The target is the ribosomal processing cysteine protease Prp from Bacillota.

Target sequence: MTKVEFFQDKKSNILGYIIDGHTGYDEYGKDIVCAAVSVLAQTGVISLQRNLKLENLTCVIKDGYIQVELPKKINDDDFKNAQIVLKTVLVGIESIMESYSGYITLKYREV

Starting minibinder: GDEDTKAIARAFAKAYIQLKELKGENLTEEEKEEEFEDVKEKASEAAKKGEDALKKFAEDLFNS

All structures and outcomes here were computed, so each verdict reflects a predicted interface score and not a measured affinity.

The first mutant was Leu19Val, in the binder's first helix, where the leucine grazed target Ile84 and Thr88. It badly underperformed the starting design in silico, which remained the template. Valine packed against Thr88 only, and binder Leu22 lost target Lys87. A short, β-branched side chain may have both lacked reach and sat poorly in the helix.

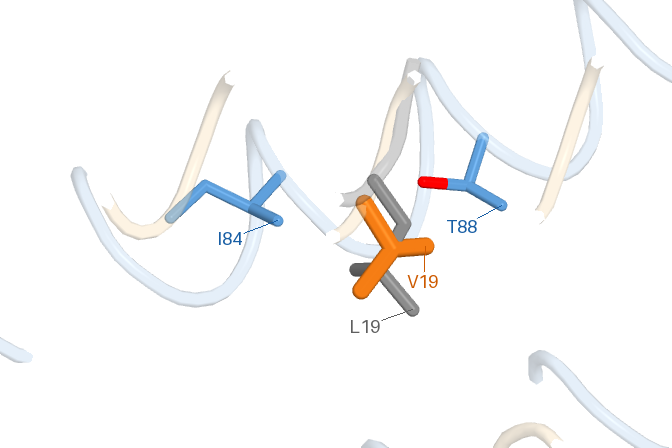
Leu19Val beside target Ile84 and Thr88, with the old side chain in gray, the new one in orange and target residues in blue. Throughout, dashed lines are the polar contacts of just the one model drawn; the text goes by what most predictions agree on, which may be fewer bonds.

Ala15Tyr, on the same helix, replaced a methyl group that lightly touched target Thr88, Val91 and Gly92. Predicted binding was much weaker. The tyrosine packed against target Leu40, Thr43, Thr88 and Val89 and hydrogen-bonded to Thr43 and the Gly44 backbone, but binder residues 22, 55 and 59 each lost an interaction. The ring probably needed more room than the original fit allowed.

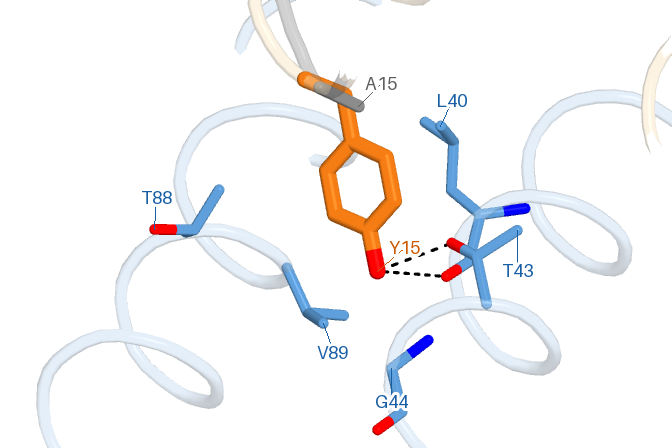
Ala15Tyr with target Leu40, Thr43, Gly44, Thr88 and Val89, the old binder overlaid on the new pose.

Next came Asp4Gln, Ala11Gly and Phe12Met together. Asp4 had packed against and hydrogen-bonded to target Tyr25 and Tyr100, Ala11 had rested on Ser95 and Ile96, and Phe12 had covered Ala36, Val39 and Leu40. The mutant was far inferior by the score, and no reliable bound arrangement emerged. Glycine tends to destabilize helices and methionine lacks a broad aromatic face, but blame could not be assigned to any one swap.

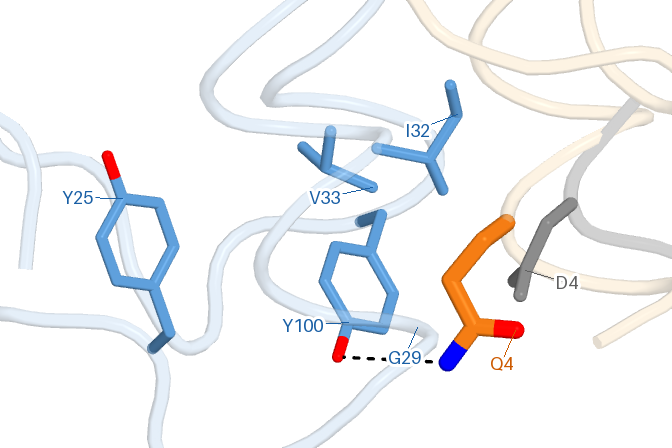
Asp4Gln near target Tyr25, Ile32, Val33 and Tyr100.

Another mutant combined Asp4Asn, Leu19Asn and Phe62Thr. These altered the aspartate bound to the two target tyrosines, the leucine near Ile84 and Thr88, and a third-helix ring lying on target Thr43 and Thr88. It underperformed in silico. Asn4 hydrogen-bonded to Tyr100 and the target's Gly29 backbone but let go of Tyr25, Asn19 hydrogen-bonded to Thr88, and Thr62 reached only Thr43. The new polar contacts may not have repaid the loss of two large hydrophobic side chains.

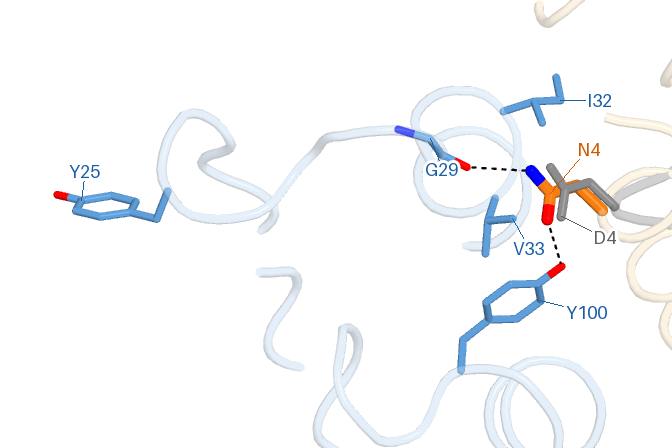
Asp4Asn near target Tyr25, Gly29, Val33 and Tyr100.

Glu3Arg, Ile8Ala and Phe12Met were then tried together. Glu3 had only brushed target Tyr100, while Ile8 had packed against Ile32 and Ala36, next to the patch under Phe12. Predicted binding weakened sharply, and the complex could not be modelled with confidence. Trimming two neighboring hydrophobic residues plausibly undermined this part of the interface, although the charge reversal may also have contributed.

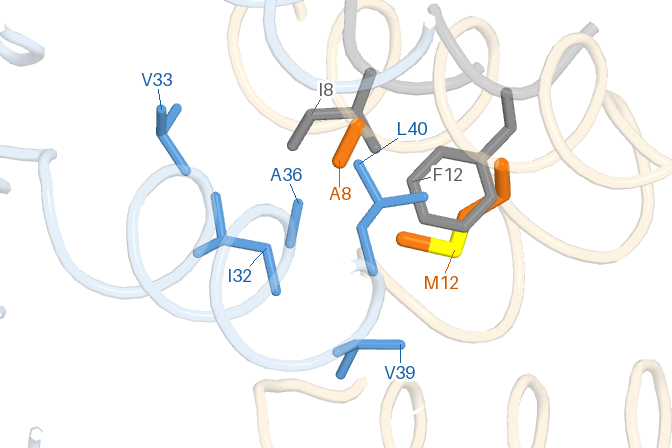
Phe12Met and Ile8Ala facing target Ile32, Val33, Ala36, Val39 and Leu40.

Asp4Glu added one methylene to the side chain that engaged target Tyr25 and Tyr100. By the score, it was far inferior. Glutamate formed a salt bridge with target Lys30, packed against Ile32, Val33 and Tyr100, and had a backbone hydrogen bond with Tyr100. However, Tyr25 was released, and binder residues 12, 22 and 63 lost contacts too. Keeping the charge was not enough, perhaps because the longer side chain shifted how the helix sat.

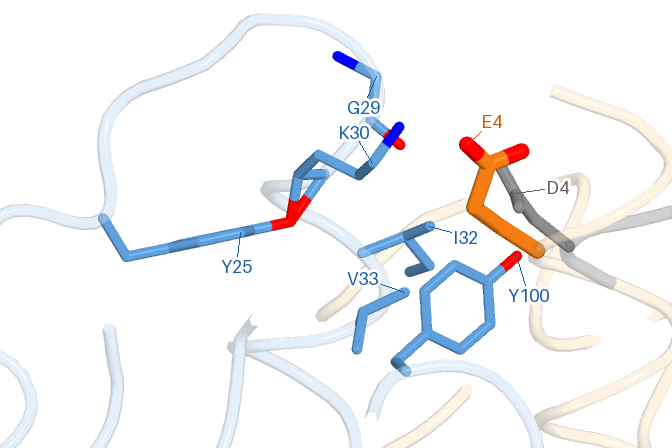
Asp4Glu among target Tyr25, Lys30, Ile32, Val33 and Tyr100.

In the third helix, Leu54Val shortened a residue that packed against target Ala36. This mutant underperformed by a wide margin in silico. Valine made no consistent target contact, and although binder Glu51 picked up target Gly29, the helix and its tail lost interactions with Gln42, Ile46 and Ser47. Leucine's reach probably helped seat the whole helix.

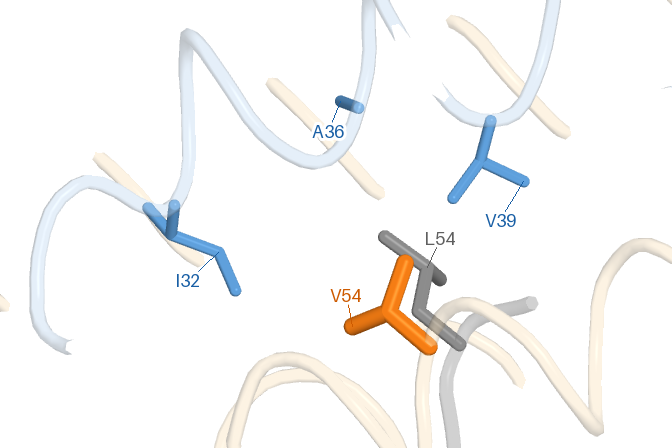
Leu54Val opposite target Ile32, Ala36 and Val39.

Leu22His changed a first-helix residue lying against target Ile84 and Lys87. Predicted binding was weaker. Histidine kept both partners, and the only loss was the distant packing of binder Asp4 on target Tyr100, so the contacts explained little. A polar ring may have been a poorer match for Ile84.

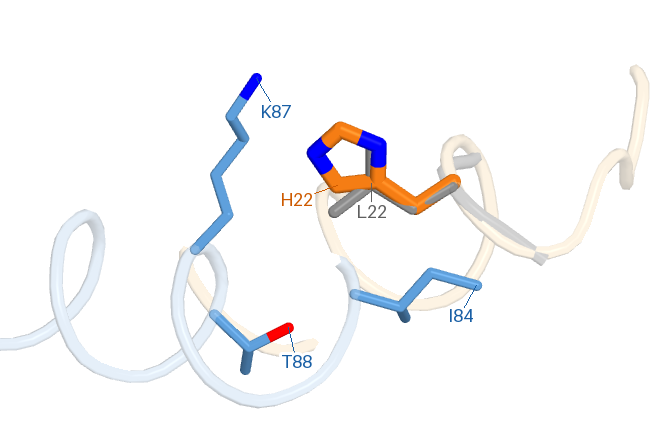
Leu22His beside target Ile84, Lys87 and Thr88.

Lys55Leu replaced a third-helix lysine that packed against target Val39 and hydrogen-bonded to Gln42. It outperformed the template in silico and took its place. Leucine gave up the hydrogen bond and packed against both residues. It likely covered Val39 without the cost of bringing a charge up to a hydrophobic surface.

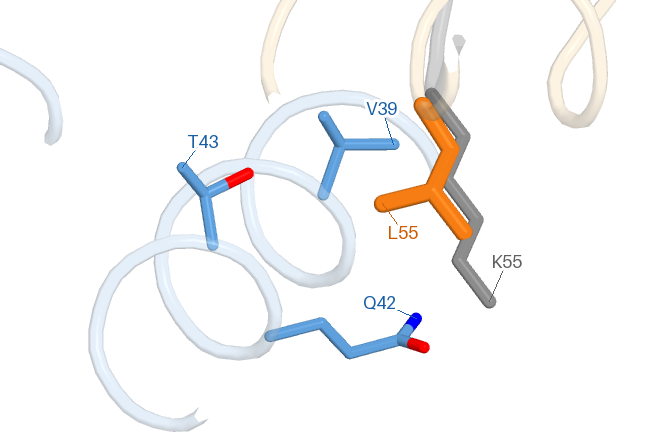
Lys55Leu with target Val39, Gln42 and Thr43.

On the Leu55 template, Asp4Pro removed the carboxylate from a residue that hydrogen-bonded to target Tyr25 and Tyr100 and packed against Tyr25 and Ile32. The result was inferior by the score. Proline touched both tyrosines without hydrogen bonding, and binder Phe12, Leu19 and Lys23 lost target Ala36, Thr88 and Ile84, respectively. The helix may have become less well seated along its length.

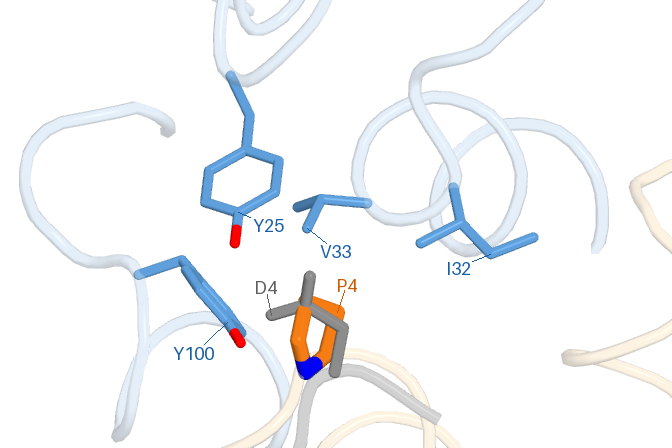
Asp4Pro near target Tyr25, Ile32, Val33 and Tyr100.

Glu3Ser, Ala7Ser and Ala15Phe followed as a set. Glu3 had skimmed target Tyr100, Ala7 had packed against it, and Ala15 had sat close to Thr88, Val91 and Gly92. Predicted binding was far weaker, with no trustworthy docked structure. Crowding at position 15 was the natural suspect given the tyrosine result, though this mutant did not isolate it.

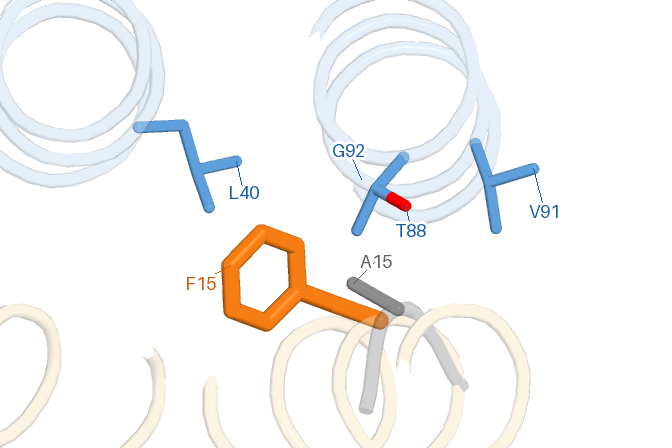
Ala15Phe facing target Leu40, Thr88, Val91 and Gly92.

Leu22Lys put a positive charge in place of the leucine on target Ile84 and Lys87. The mutant underperformed in silico. Lysine kept only Ile84, and binder Leu19 lost Thr88, although binder Asn63 gained a backbone hydrogen bond with target Asn51. Repulsion from target Lys87 was one plausible cause.

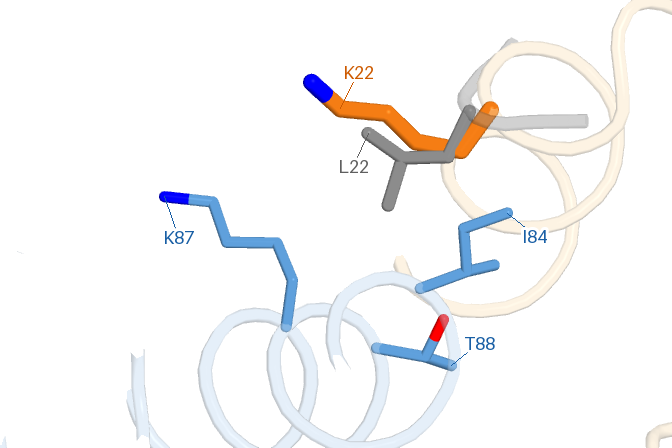
Leu22Lys beside target Ile84, Lys87 and Thr88.

Thr28Ser, Glu51Pro and Leu55Lys were combined next. Thr28 lay in a binder loop with no stable target contact, Glu51 packed against target Ala35, and Leu55 covered Val39 and Gln42. The score rated this mutant inferior. Ser28 stayed unengaged, Pro51 touched Ile32 and Ala35, and Lys55 kept only Val39. Binder Leu54 lost Val39, while Phe62 gained target Leu40. Undoing the earlier leucine swap could account for the drop, leaving the other two swaps' effects uncertain.

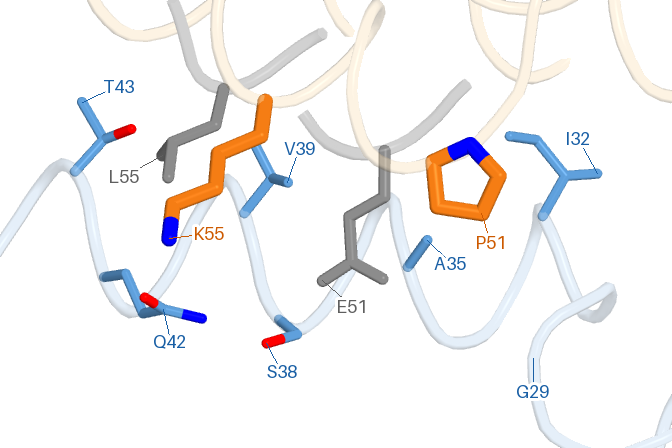
Glu51Pro and Leu55Lys along target Ile32, Ala35, Val39 and Gln42.

Ser64Gln altered the binder's C-terminal residue, which had no lasting contact with the target. Predicted binding was essentially unchanged, and the template was kept. Glutamine found no partner either, as might be expected at an exposed chain end.

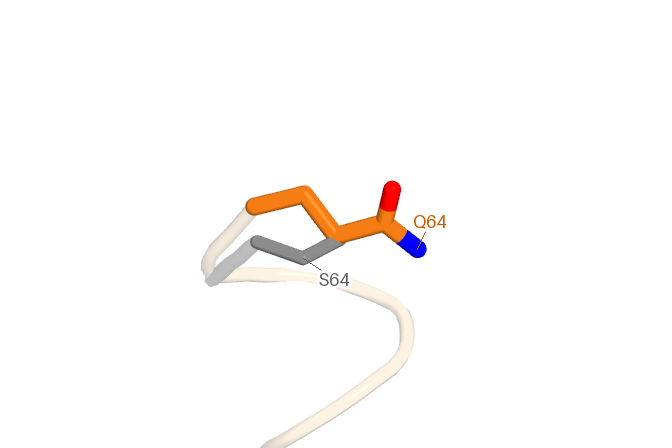
Ser64Gln, with no target residue close enough to be drawn.

Gln18Phe, Leu19Tyr and Leu22Glu reworked the far end of the first helix. In the template, Gln18 packed against target Val91, Leu19 against Thr88, and Leu22 against Ile84 and Lys87. The mutant was superior by the score and became the new template. Phe18 spread over Lys87, Thr88 and Val91, Tyr19 covered Ile84 and Thr88, and Glu22 kept only Ile84. The rings probably buried more of this target helix. Glutamate may also have suited the nearby Lys87, but no salt bridge appeared, and none of these swaps was tested alone.

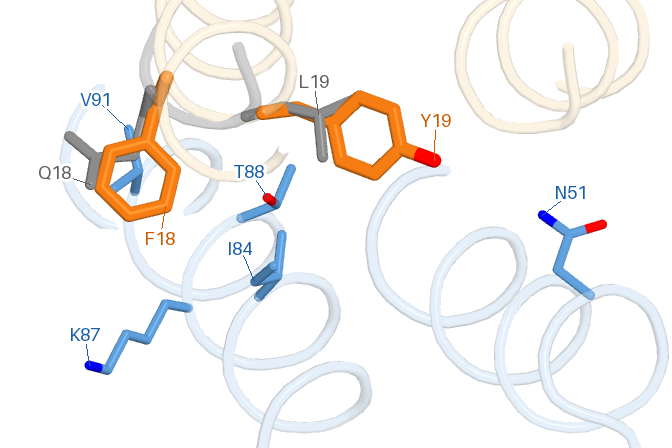
Gln18Phe and Leu19Tyr against target Ile84, Lys87, Thr88 and Val91.

With those three swaps and Leu55 in place, Ala7Ser added a hydroxyl to the residue resting on target Tyr100. It performed on a par with the template in silico and was not adopted. Serine preserved the packing, so either small side chain seemed to fit. That also made it an unlikely culprit in the earlier Ala15Phe combination.

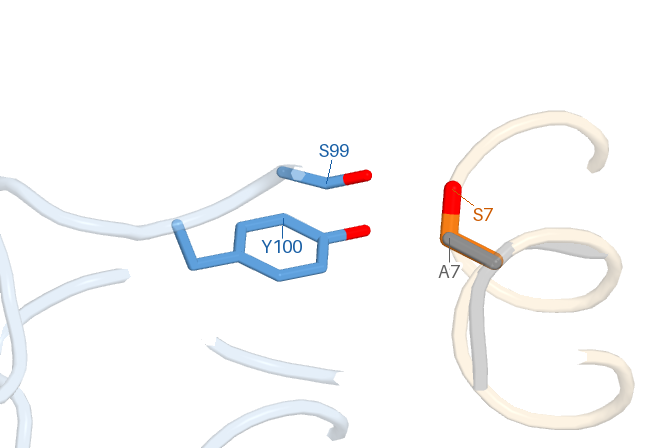
Ala7Ser next to target Ser99 and Tyr100.

Asp4Pro was also tried on this template, where the aspartate hydrogen-bonded to target Tyr25 and Tyr100 and packed against both, as well as Ile32. Predicted binding stayed about the same, so Asp4 was retained. Proline kept all three packing partners, while binder Ala11 gained target Gly92 and Phe12 lost Ala36. Proline is often tolerated in a helix's first turn, and the aromatics at 18 and 19 may now have made the hydrogen bonds dispensable.

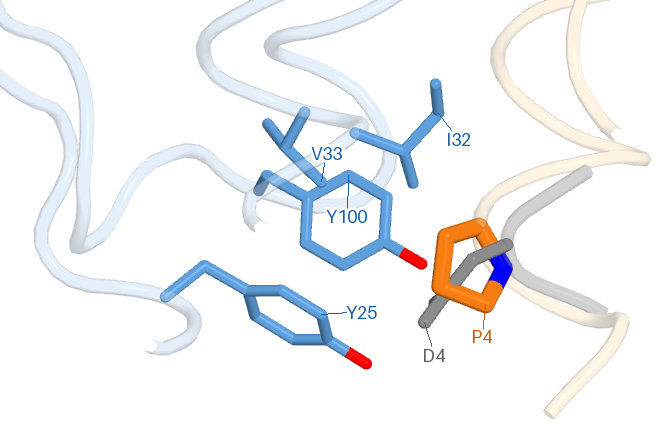
Asp4Pro with target Tyr25, Ile32, Val33 and Tyr100.

Ser64Gln was repeated on the same template, where the terminal serine still had no steady partner. The score could hardly separate the two, and the swap was left out. Glutamine again made no lasting contact, suggesting that this position lay outside the interface.

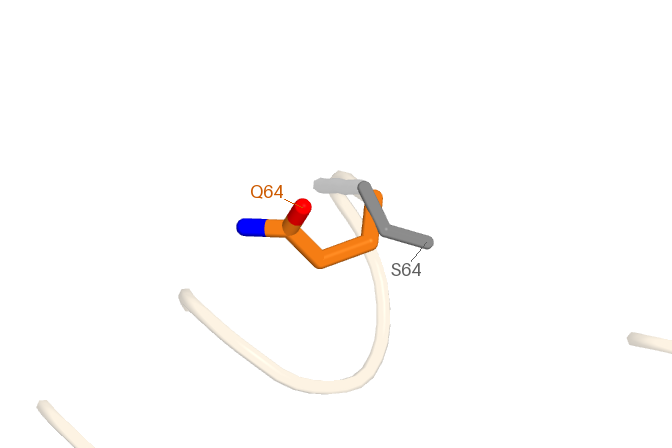
Ser64Gln, shown without target residues because none is close enough.

The best design overall carried Gln18Phe, Leu19Tyr, Leu22Glu and Lys55Leu. It outperformed the starting design in silico, and its interface was predicted with confidence.

Final sequence: GDEDTKAIARAFAKAYIFYKEEKGENLTEEEKEEEFEDVKEKASEAAKKGEDALLKFAEDLFNS

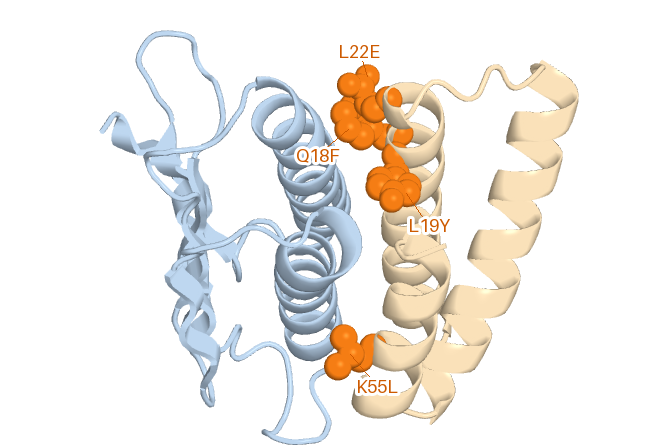
The whole final complex, with the target in pale blue, the binder in pale orange and the changed side chains as orange spheres.

Taken together, the predictions favored a largely hydrophobic face built from the binder's first and third helices. Around target Ala36, Val39 and Gln42, they preferred leucines at binder positions 54 and 55. Binder Ile8, Phe12 and Phe62 covered target Ile32, Ala36, Val39, Leu40, Thr43 and Thr88 between them and looked worth keeping, though they were only changed in combinations. Over target Ile84, Lys87, Thr88 and Val91, the favored set was aromatics at 18 and 19 with glutamate at 22.

Elsewhere the predictions favored compact residues: alanine at binder position 15, alanine or serine at 7, and aspartate at 4 against target Tyr25 and Tyr100, with proline an equal only in the later template. Binder Lys14's salt bridge to target Glu98 and Asn63's hydrogen bond to target Asn51 were present at both start and finish but went untested, while position 64 seemed to matter little.

The predictions argued against an aromatic ring at 15, valine at 19 or 54, glutamate at 4, and histidine or lysine at 22. Extra hydrogen bonds or a new salt bridge did not rescue mutants that lost packing elsewhere, so the modelled preference was for side chains that add coverage while keeping both helices seated.